# Reshaping a Minibinder for a Bacterial Cupin

The target is a cupin from Gammaproteobacteria, and the binder is a 68-residue minibinder.

Target sequence: MPKVSRSDEALVEQLHSLVFSDSKSREVIDMGFKEALAIFEGPDYSLPYSSYNIPISHFSDKIAEEQQGMVNLCRVFILRAGCKMPRPEIHRNSIQRLVSFRGEGTIFSATPGGIDMTFNGCQIVSPDSNESSIEKNWDVVPMNTWHFPVAGDNEDWFTVTFHSVPEAEIVDEYAE

Starting binder sequence: RRRSSFRFVSFQLRSMANAGDDETVERISFHLKLLADNPEELAEFIEAAREIFGEERAERLLERARAR

Co-folded model of the target and the binder:
Amino acid sequence: MPKVSRSDEALVEQLHSLVFSDSKSREVIDMGFKEALAIFEGPDYSLPYSSYNIPISHFSDKIAEEQQGMVNLCRVFILRAGCKMPRPEIHRNSIQRLVSFRGEGTIFSATPGGIDMTFNGCQIVSPDSNESSIEKNWDVVPMNTWHFPVAGDNEDWFTVTFHSVPEAEIVDEYAE
Amino acid sequence: RRRSSFRFVSFQLRSMANAGDDETVERISFHLKLLADNPEELAEFIEAAREIFGEERAERLLERARAR
Repeated sequence: MPKVSRSDEALVEQLHSLVFSDSKSREVIDMGFKEALAIFEGPDYSLPYSSYNIPISHFSDKIAEEQQGMVNLCRVFILRAGCKMPRPEIHRNSIQRLVSFRGEGTIFSATPGGIDMTFNGCQIVSPDSNESSIEKNWDVVPMNTWHFPVAGDNEDWFTVTFHSVPEAEIVDEYAE
Repeated sequence: RRRSSFRFVSFQLRSMANAGDDETVERISFHLKLLADNPEELAEFIEAAREIFGEERAERLLERARAR
């Protein structure tokens, strides 16, 4: 079960502050979610999810110098209430650091290395939930790890994801 | 360009399909500003706009969006 490691704690704390406490970063993230929401209204769009990529350059001045280059893409993501992604996916070359922005859900992850398809769930909640903490807000999916999200039933699940490689370099695969 | 990146840009632009030109210009202006320091992504967005809206309309919308 992927969890925030101690070596990752400092970066995750910076990203948490960026997402929730930096007004400039929050404004860009909110606009990204607005665009992601608009995708659902497009003609013939029927997927239960949408996303919007935000260039990491909008956040790089908020990340400590020794951690520059550890994240290279921000992606906001919306999964409709009660829905799951239909197929597991794997990011062969990117570490995915994901926070629950609104609502809640579960990231089911297999063993890193891409062989074992036995999944374990890691529920994450947004900071406005009653028993929130950074550890309960974030999930870290190592590279080469099969995973899929499942949204909680009560509201759409809004997440902010940081990838260690830029969008153009991510190597993704889908099961089946 | 990469298929996954192009796919979501196309969905974004198609979500503007029923909007009038003024709203479309506002949303394009946001994307141009967001991508200003990312020239490969900016070029990809502009090319997708030409494909979705057609060359003539896209150029008019882009001209207005850049002026904002």

Every structure and every outcome below is computed; nothing has been measured.

The site on the target combines a helical stretch from Val28 to Glu41, a loop from Gly42 to Tyr45, a strand from Tyr52 to Pro55, and two outlying residues, His58 and Glu167. It mixes greasy surface (Val28, Met31, Ile39, Ile54, Pro55) with charge (Lys34, Glu35) and the aromatic rings of Tyr45 and Tyr52.

The binder meets it mainly with two helices. On helix 1, Phe8 touches Tyr49, Phe11 lies against Ile39 and Tyr45, and Gln12 sits by Ile39 and Tyr52. On helix 2, Arg27 forms a salt bridge with Glu35, Phe30 covers Met31 and Tyr52, His31 hydrogen-bonds to Tyr52, and Leu34 nestles among Tyr52, Pro55 and His58. Each round below swaps residues in the current lead, and it is worth guessing the result before reading on.

## Phe11→Lys, Phe30→Pro, Asn38→Gln, Glu41→Thr

These binder swaps cover helix 1 (Phe11), helix 2 (Phe30), the loop after it (Asn38) and helix 3 (Glu41). Relative to the current lead, this mutant is predicted to bind far worse. Phe11 had contacted Ile39 and Tyr45, Phe30 Met31 and Tyr52, and Asn38 Pro55, while Glu41 only grazed Pro55. The model finds no reliable placement for the mutant, so its new contacts cannot be read. One likely contributor is proline, which tends to disrupt a helix. The lead is unchanged.

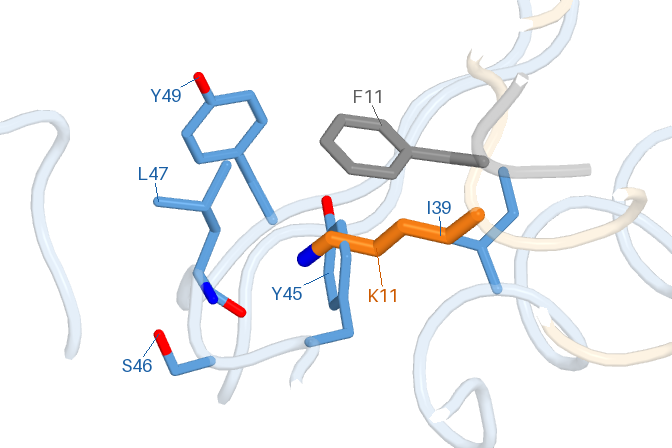
Close-up of Phe11→Lys, laid onto the earlier design's pose, with the old side chain gray, the new one orange, and target residues Ile39, Tyr45, Ser46, Leu47 and Tyr49 blue. Each close-up shows one of several predicted models, with close polar atoms joined by dashes; only those that persist from model to model count as bonds in the text.

## Ser4→Lys, Phe11→Leu, Ser15→His, Lys33→Leu

Three swaps fall on helix 1, and Lys33→Leu falls on helix 2. The four together — predicted call: far worse. Ser4 had hydrogen-bonded to target Glu167, Phe11 had covered Ile39 and Tyr45, Ser15 had rested on Ala38, and Lys33 had only brushed His58. No trustworthy pose emerges for the mutant. Histidine is much larger than serine and may crowd Ala38, but the swaps were not separated. The lead stays put.

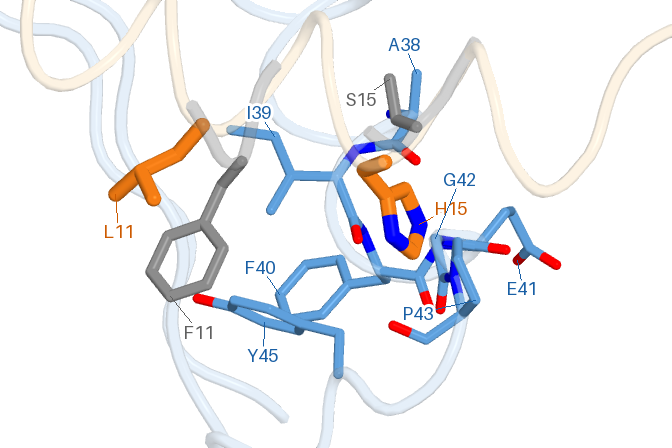
Close-up of Ser15→His and Phe11→Leu, laid onto the earlier design's pose, with target residues Ala38, Ile39, Phe40, Glu41, Gly42, Pro43 and Tyr45 drawn.

## Leu34→Ile

This single swap on helix 2 trades one greasy side chain for another of the same size but different shape. For the Ile34 mutant, the predicted strength of binding grows by a large margin. Leu34 had touched Tyr52, Pro55 and His58; Ile34 keeps all three and adds Ile54, and the backbone hydrogen bond to His58 remains. Elsewhere, binder Phe6 gains Tyr49 and Met85, Phe8 gains Ile39, and Leu35 loses Pro55. The isoleucine shape probably suits this greasy patch better. Ile34 is carried forward.

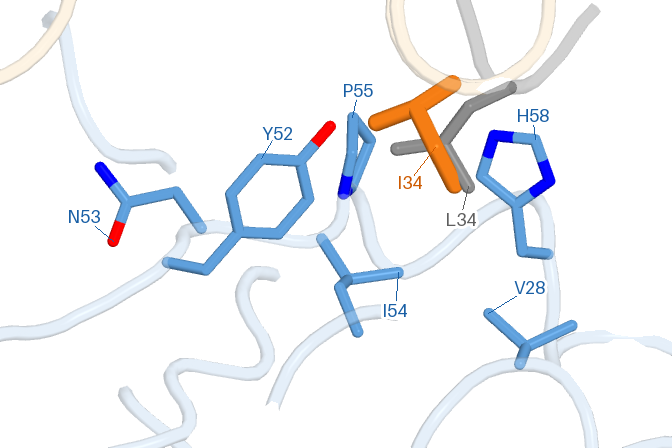
Close-up of Leu34→Ile with target residues Val28, Tyr52, Asn53, Ile54, Pro55 and His58 drawn.

## Ser4→Arg, Phe8→Trp, Gln12→Ile, Ile34→Arg

Three swaps line helix 1, and the fourth replaces the new Ile34 on helix 2. Relative to the current lead, this mutant is predicted to bind far worse. Before the change, Ser4 hydrogen-bonded to Glu167, Phe8 reached Ile39, Tyr45, Tyr49, Ser50 and Ser51, Gln12 lay on Ile39 and Tyr52, and Ile34 filled its greasy patch. Afterward, the model commits to no clear pose. Arg34 puts a charge where a greasy side chain had packed, a plausible part of the cost. None of the four is kept.

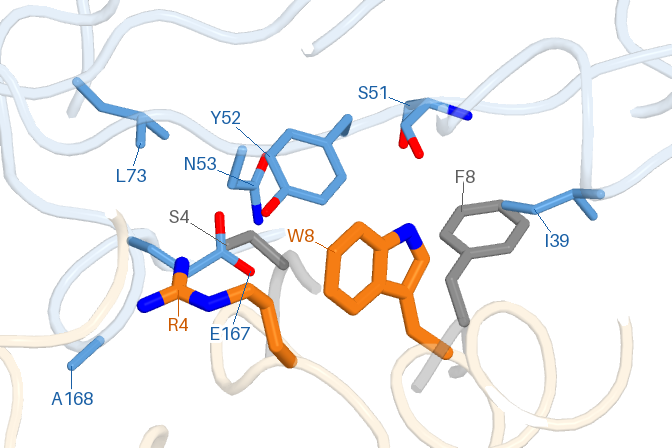
Close-up of Phe8→Trp and Ser4→Arg, laid onto the earlier design's pose, with target residues Ile39, Ser51, Tyr52, Asn53, Leu73, Glu167 and Ala168 drawn.

## Phe11→Ile

On helix 1, an aromatic ring gives way to a smaller, branched side chain. Phe11→Ile — predicted call: worse. Phe11 had rested on Tyr45; Ile11 rests on Ile39 instead, and the binder shifts. Phe30 gains Val28 and Lys33 gains a backbone hydrogen bond to His58, while Ser4 loses its bond to Glu167 and Phe6 loses Tyr49 and Met85. With gains and losses on both sides, the contacts do not settle the reason. Phe11 stays in the lead.

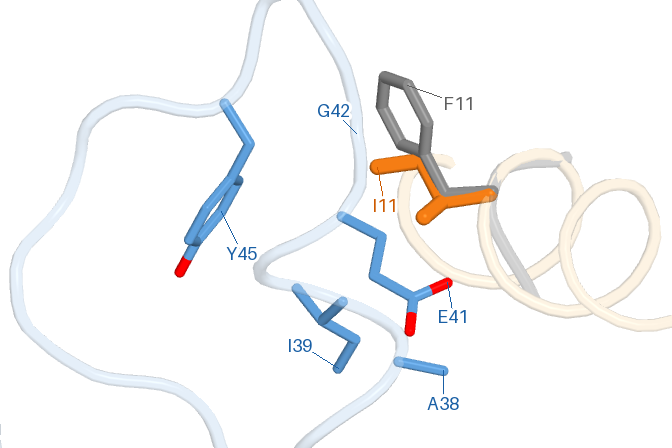
Close-up of Phe11→Ile, with the old binder laid onto the new pose and target residues Ala38, Ile39, Glu41, Gly42 and Tyr45 drawn.

## Phe8→Leu

Also on helix 1, this swap removes a ring but keeps a greasy side chain. For the Leu8 mutant, the predicted strength of binding grows. Phe8 had touched Ile39, Tyr45, Tyr49, Ser50 and Ser51; Leu8 merely grazes Ile39 and Ser51. The pose shifts, and the Ser4 bond to Glu167 and the Phe6 contacts with Tyr49 and Met85 disappear. The contacts do not explain this gain, since nearly everything listed is a loss. Leu8 joins Ile34 in the lead.

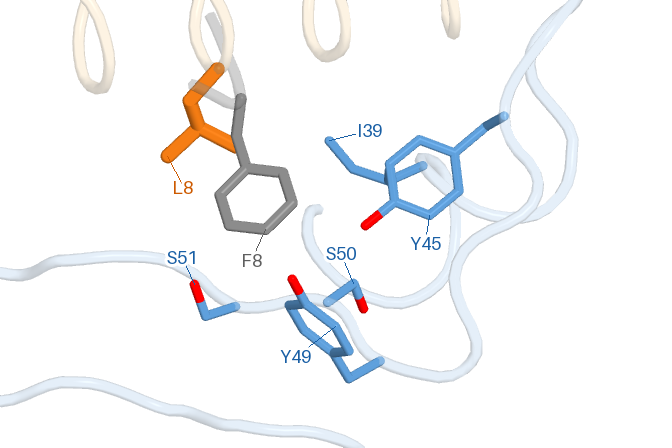
Close-up of Phe8→Leu with target residues Ile39, Tyr45, Tyr49, Ser50 and Ser51 drawn.

## Phe11→Ser, Thr24→Ala, His31→Asn, Ile34→Val

Phe11 is on helix 1; the other three are on helix 2, where Thr24 has no steady target contact. Relative to the current lead, this mutant is predicted to bind worse. Ser11 touches Ile39 and Tyr45 and hydrogen-bonds to the backbone of Ile39. His31 had bonded to both Glu35 and Tyr52; Asn31 keeps only Tyr52. Val34 retains Tyr52 but loses Ile54, Pro55, His58 and the backbone bond to His58. Valine is smaller than isoleucine, which may leave the patch underfilled, though the blame is shared. The lead is unchanged.

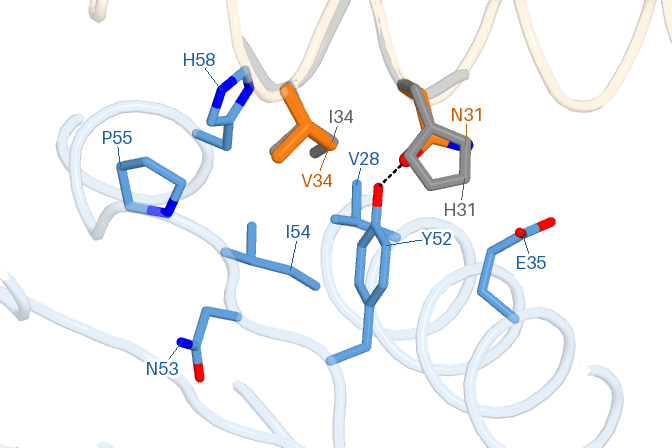
Close-up of Ile34→Val and His31→Asn with target residues Val28, Glu35, Tyr52, Asn53, Ile54, Pro55 and His58 drawn.

## Phe11→Leu, Gln12→Arg, Phe30→Ile, Asn38→Glu

Two swaps are on helix 1, one on helix 2 and one in the following loop. This foursome — predicted call: far worse. Leu11 touches Ile39 and Tyr45, Arg12 hydrogen-bonds to the backbone of Ser51 and keeps Tyr52, and Glu38 rests on Pro55. Phe30, however, had covered Met31, Gly32, Glu35 and Tyr52, whereas Ile30 reaches only Met31 and Lys34. Losing the broad aromatic ring there is a plausible cost, though not an isolated one. Nothing is carried forward.

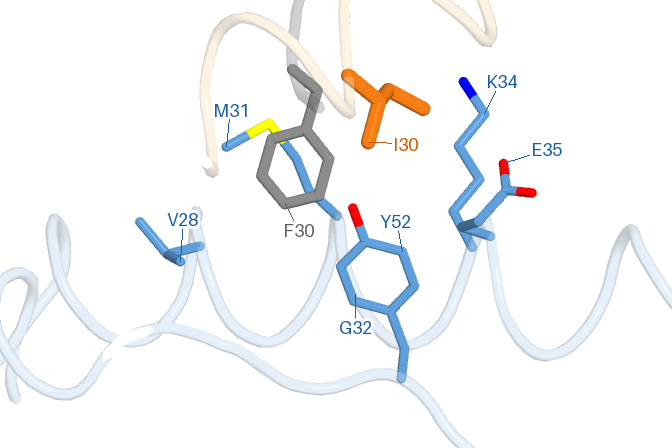
Close-up of Phe30→Ile with target residues Val28, Met31, Gly32, Lys34, Glu35 and Tyr52 drawn.

## Arg1→Val, Arg27→Asn, Lys33→Arg, Ile34→Met

Arg1 lies in the loop at the start of the chain; the other three are on helix 2. For this mutant, the predicted strength of binding shrinks sharply. Arg1 had skimmed Ala168 and Ile170, Arg27 held a salt bridge with Glu35, Lys33 brushed His58, and Ile34 filled its patch. The model gives no dependable new pose. Asparagine carries no charge, so Glu35 would lose its partner at position 27, one possible factor among four. The lead holds.

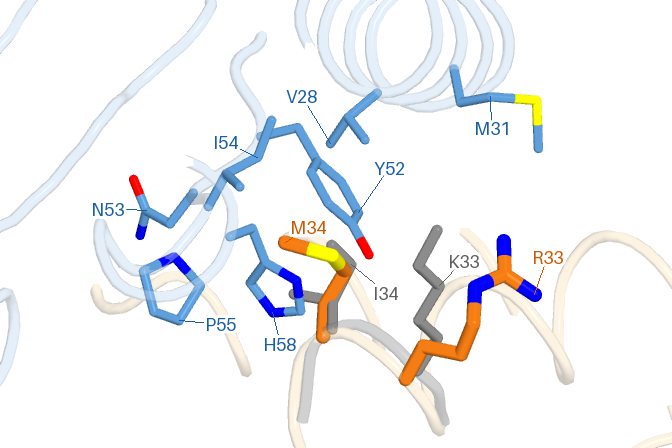
Close-up of Ile34→Met and Lys33→Arg, laid onto the earlier design's pose, with target residues Val28, Met31, Tyr52, Asn53, Ile54, Pro55 and His58 drawn.

## Phe11→Ile, with Leu8 in place

The helix 1 swap seen earlier returns, now beside Leu8 rather than Phe8. Relative to the current lead, this mutant is predicted to bind far worse. Both Phe11 and Ile11 touch Tyr45. Elsewhere, Asn38 gains Pro55, while Arg14 loses Pro43 and Ser15 loses Ala38. Those modest changes do not clearly account for so large a drop. Phe11 remains.

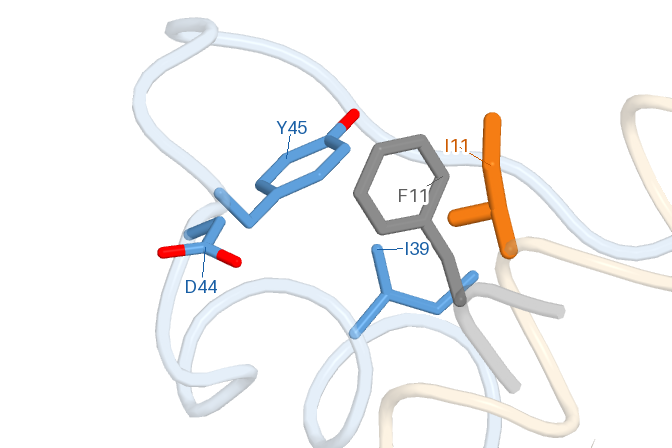
Close-up of Phe11→Ile with target residues Ile39, Asp44 and Tyr45 drawn.

## Phe30→Leu

This lone swap on helix 2 replaces an aromatic ring with a smaller greasy side chain. Phe30→Leu — predicted call: far worse. Phe30 had covered Met31, Gly32, Glu35 and Tyr52; Leu30 keeps only Met31. The pose shifts, and Asn38 gains Pro55 and a hydrogen bond to Ser57, but Arg14, Ser15 and Ile34 lose Pro43, Ala38 and Ile54 respectively. Leucine is probably too small to cover what the ring did. Phe30 stays.

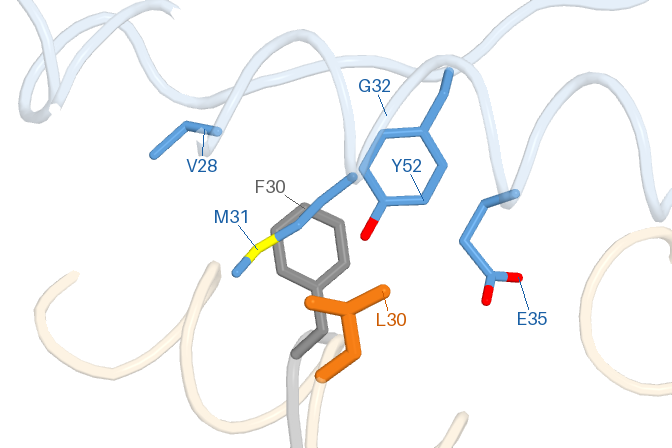
Close-up of Phe30→Leu with target residues Val28, Met31, Gly32, Glu35 and Tyr52 drawn.

## Gln12→Ile, Ser29→Ala, His31→Asn, Ile34→Phe

Gln12 is on helix 1 and the rest are on helix 2, with Ser29 making no steady target contact. For this mutant, the predicted strength of binding shrinks sharply. Gln12 had lain on Ile39 and Tyr52, His31 had bonded to Glu35 and Tyr52, and Ile34 had packed against Tyr52, Ile54, Pro55 and His58. No firm pose replaces them. Phenylalanine is bulkier than isoleucine and may overfill the patch, but the bundle hides each swap's share. The lead is unchanged.

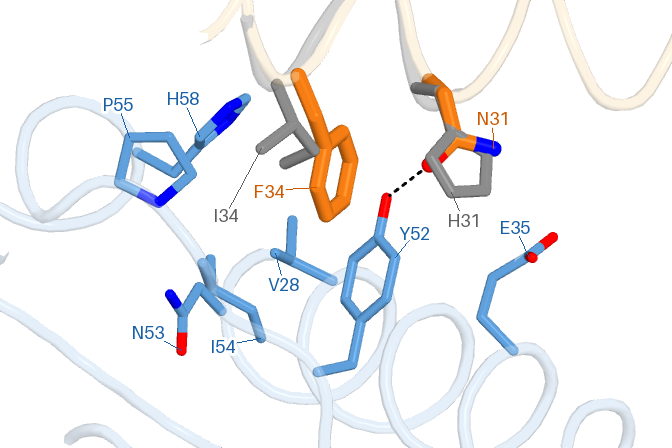
Close-up of Ile34→Phe and His31→Asn with target residues Val28, Glu35, Tyr52, Asn53, Ile54, Pro55 and His58 drawn.

## Arg1→Lys, Phe11→Met, Arg14→Val, Arg27→Met

These swaps touch the opening loop, helix 1 twice, and helix 2. Relative to the current lead, this mutant is predicted to bind far worse. Arg1 had skimmed Ala168 and Ile170, Phe11 had met Tyr45, Arg14 had lain on Pro43, and Arg27 had paired with Glu35. The mutant's placement is too uncertain to read. Methionine is uncharged and cannot keep the salt bridge to Glu35, which may contribute. None of the swaps is adopted.

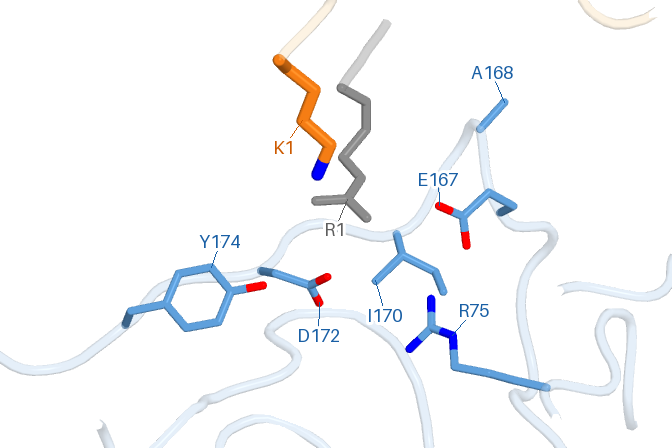
Close-up of Arg1→Lys, laid onto the earlier design's pose, with target residues Arg75, Glu167, Ala168, Ile170, Asp172 and Tyr174 drawn.

## Gln12→Trp, His31→Tyr, Asp37→Lys, Asn38→Ser

Here helix 1 and helix 2 each gain a larger aromatic side chain, and two loop residues change. The set — predicted call: far worse. Gln12 had touched Ile39 and Tyr52, and His31 had bonded to Glu35 and Tyr52; Asp37 and Asn38 had only skimmed Ser57 and Pro55. With no settled pose and four simultaneous swaps, the contacts cannot explain the drop. The lead stays as it was.

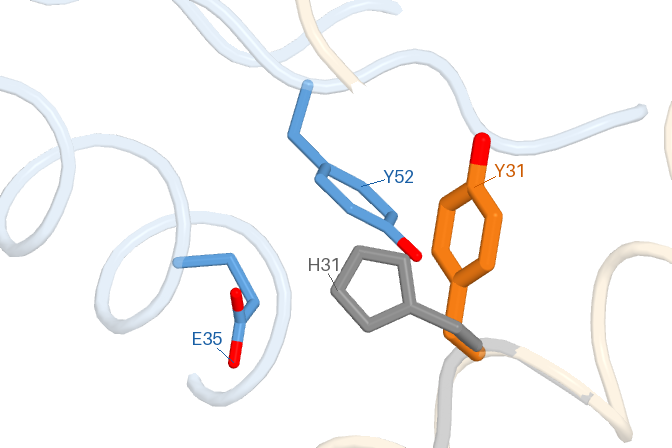
Close-up of His31→Tyr, laid onto the earlier design's pose, with target residues Glu35 and Tyr52 drawn.

## Phe11→Ile, Gln12→Arg, His31→Asn, Phe53→Val

Two swaps are on helix 1, one is on helix 2, and Phe53 is on helix 3, with no steady target contact. For this mutant, the predicted strength of binding grows. Ile11 touches Ile39 and Tyr45. Arg12 keeps Gln12's contacts with Ile39 and Tyr52 and adds a salt bridge with Glu35. Asn31 retains His31's hydrogen bonds to Glu35 and Tyr52 without its packing. Binder Glu26 also gains a salt bridge with Lys34, while Ile34 loses its backbone bond to His58. The added charge pairing probably helps, though no single swap can claim the gain. All four are carried forward.

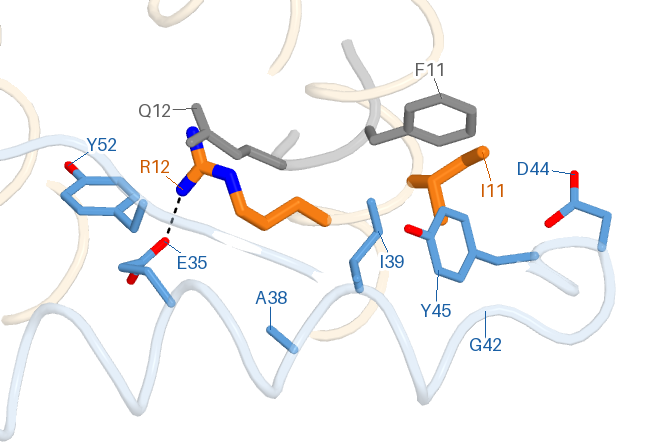
Close-up of Gln12→Arg and Phe11→Ile with target residues Glu35, Ala38, Ile39, Gly42, Asp44, Tyr45 and Tyr52 drawn.

## Asn31→Phe

The newly placed Asn31 on helix 2 is exchanged for a large greasy ring. Relative to the current lead, this mutant is predicted to bind far worse. Asn31 had hydrogen-bonded to Glu35 and Tyr52; the mutant has no pose firm enough to read. Phenylalanine's side chain cannot hydrogen-bond as asparagine's does, a likely reason for the loss. Asn31 stays.

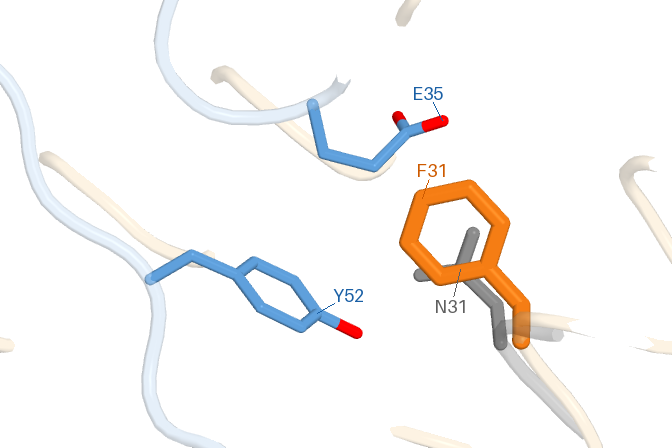
Close-up of Asn31→Phe with target residues Glu35 and Tyr52 drawn.

## The overall best design

The best design is the lead carrying Leu8, Ile11, Arg12, Asn31, Ile34 and Val53. It is predicted to bind far better than the starting design, and its modelled interface is confident.

Final binder sequence: RRRSSFRLVSIRLRSMANAGDDETVERISFNLKILADNPEELAEFIEAAREIVGEERAERLLERARAR

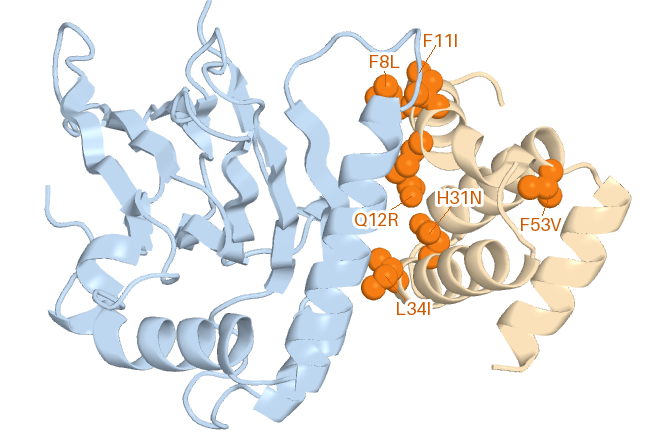
The whole final complex, with the target pale blue, the binder pale orange, and the side chains that differ from the start shown as orange spheres.

## What this target wants from a binder

The predictions favor a greasy core framed by charge. Position 30 carries much of it: Phe30 covers Val28, Met31, Gly32, Glu35 and Tyr52, and leucine alone was predicted to cost a great deal. Position 34 favors isoleucine, which beat leucine in a direct computed comparison. Arginine, valine, methionine and phenylalanine there all appeared in losing mutants, but always alongside other swaps.

Around target Glu35, the predictions favor positive charge and hydrogen bonding. In the final model Arg12 and Arg27 both form salt bridges with it, and Asn31 hydrogen-bonds to it and to Tyr52. Replacing Asn31 with phenylalanine was clearly unfavorable. Losing Arg27's charge looks risky, though it was only tested in bundles. Nearby, Glu26 pairs with target Lys34, and Arg14 with target Asp44.

Helix 1 teaches caution about context. Leucine at position 8 was favored over phenylalanine for reasons the contacts do not show. Isoleucine at position 11 lost twice on its own, yet belongs to the winning set with Arg12, Asn31 and Val53, so a swap's value may depend on its neighbors.

What to avoid, on these predictions, is shrinking the ring at position 30 or giving up the hydrogen-bonding side chain at position 31. One loose end remains: binder Glu41 sits near target Glu167, and like charges repel. A neutral or positive residue there might help, but the only swap tried at that position came inside a losing bundle, so the question is open.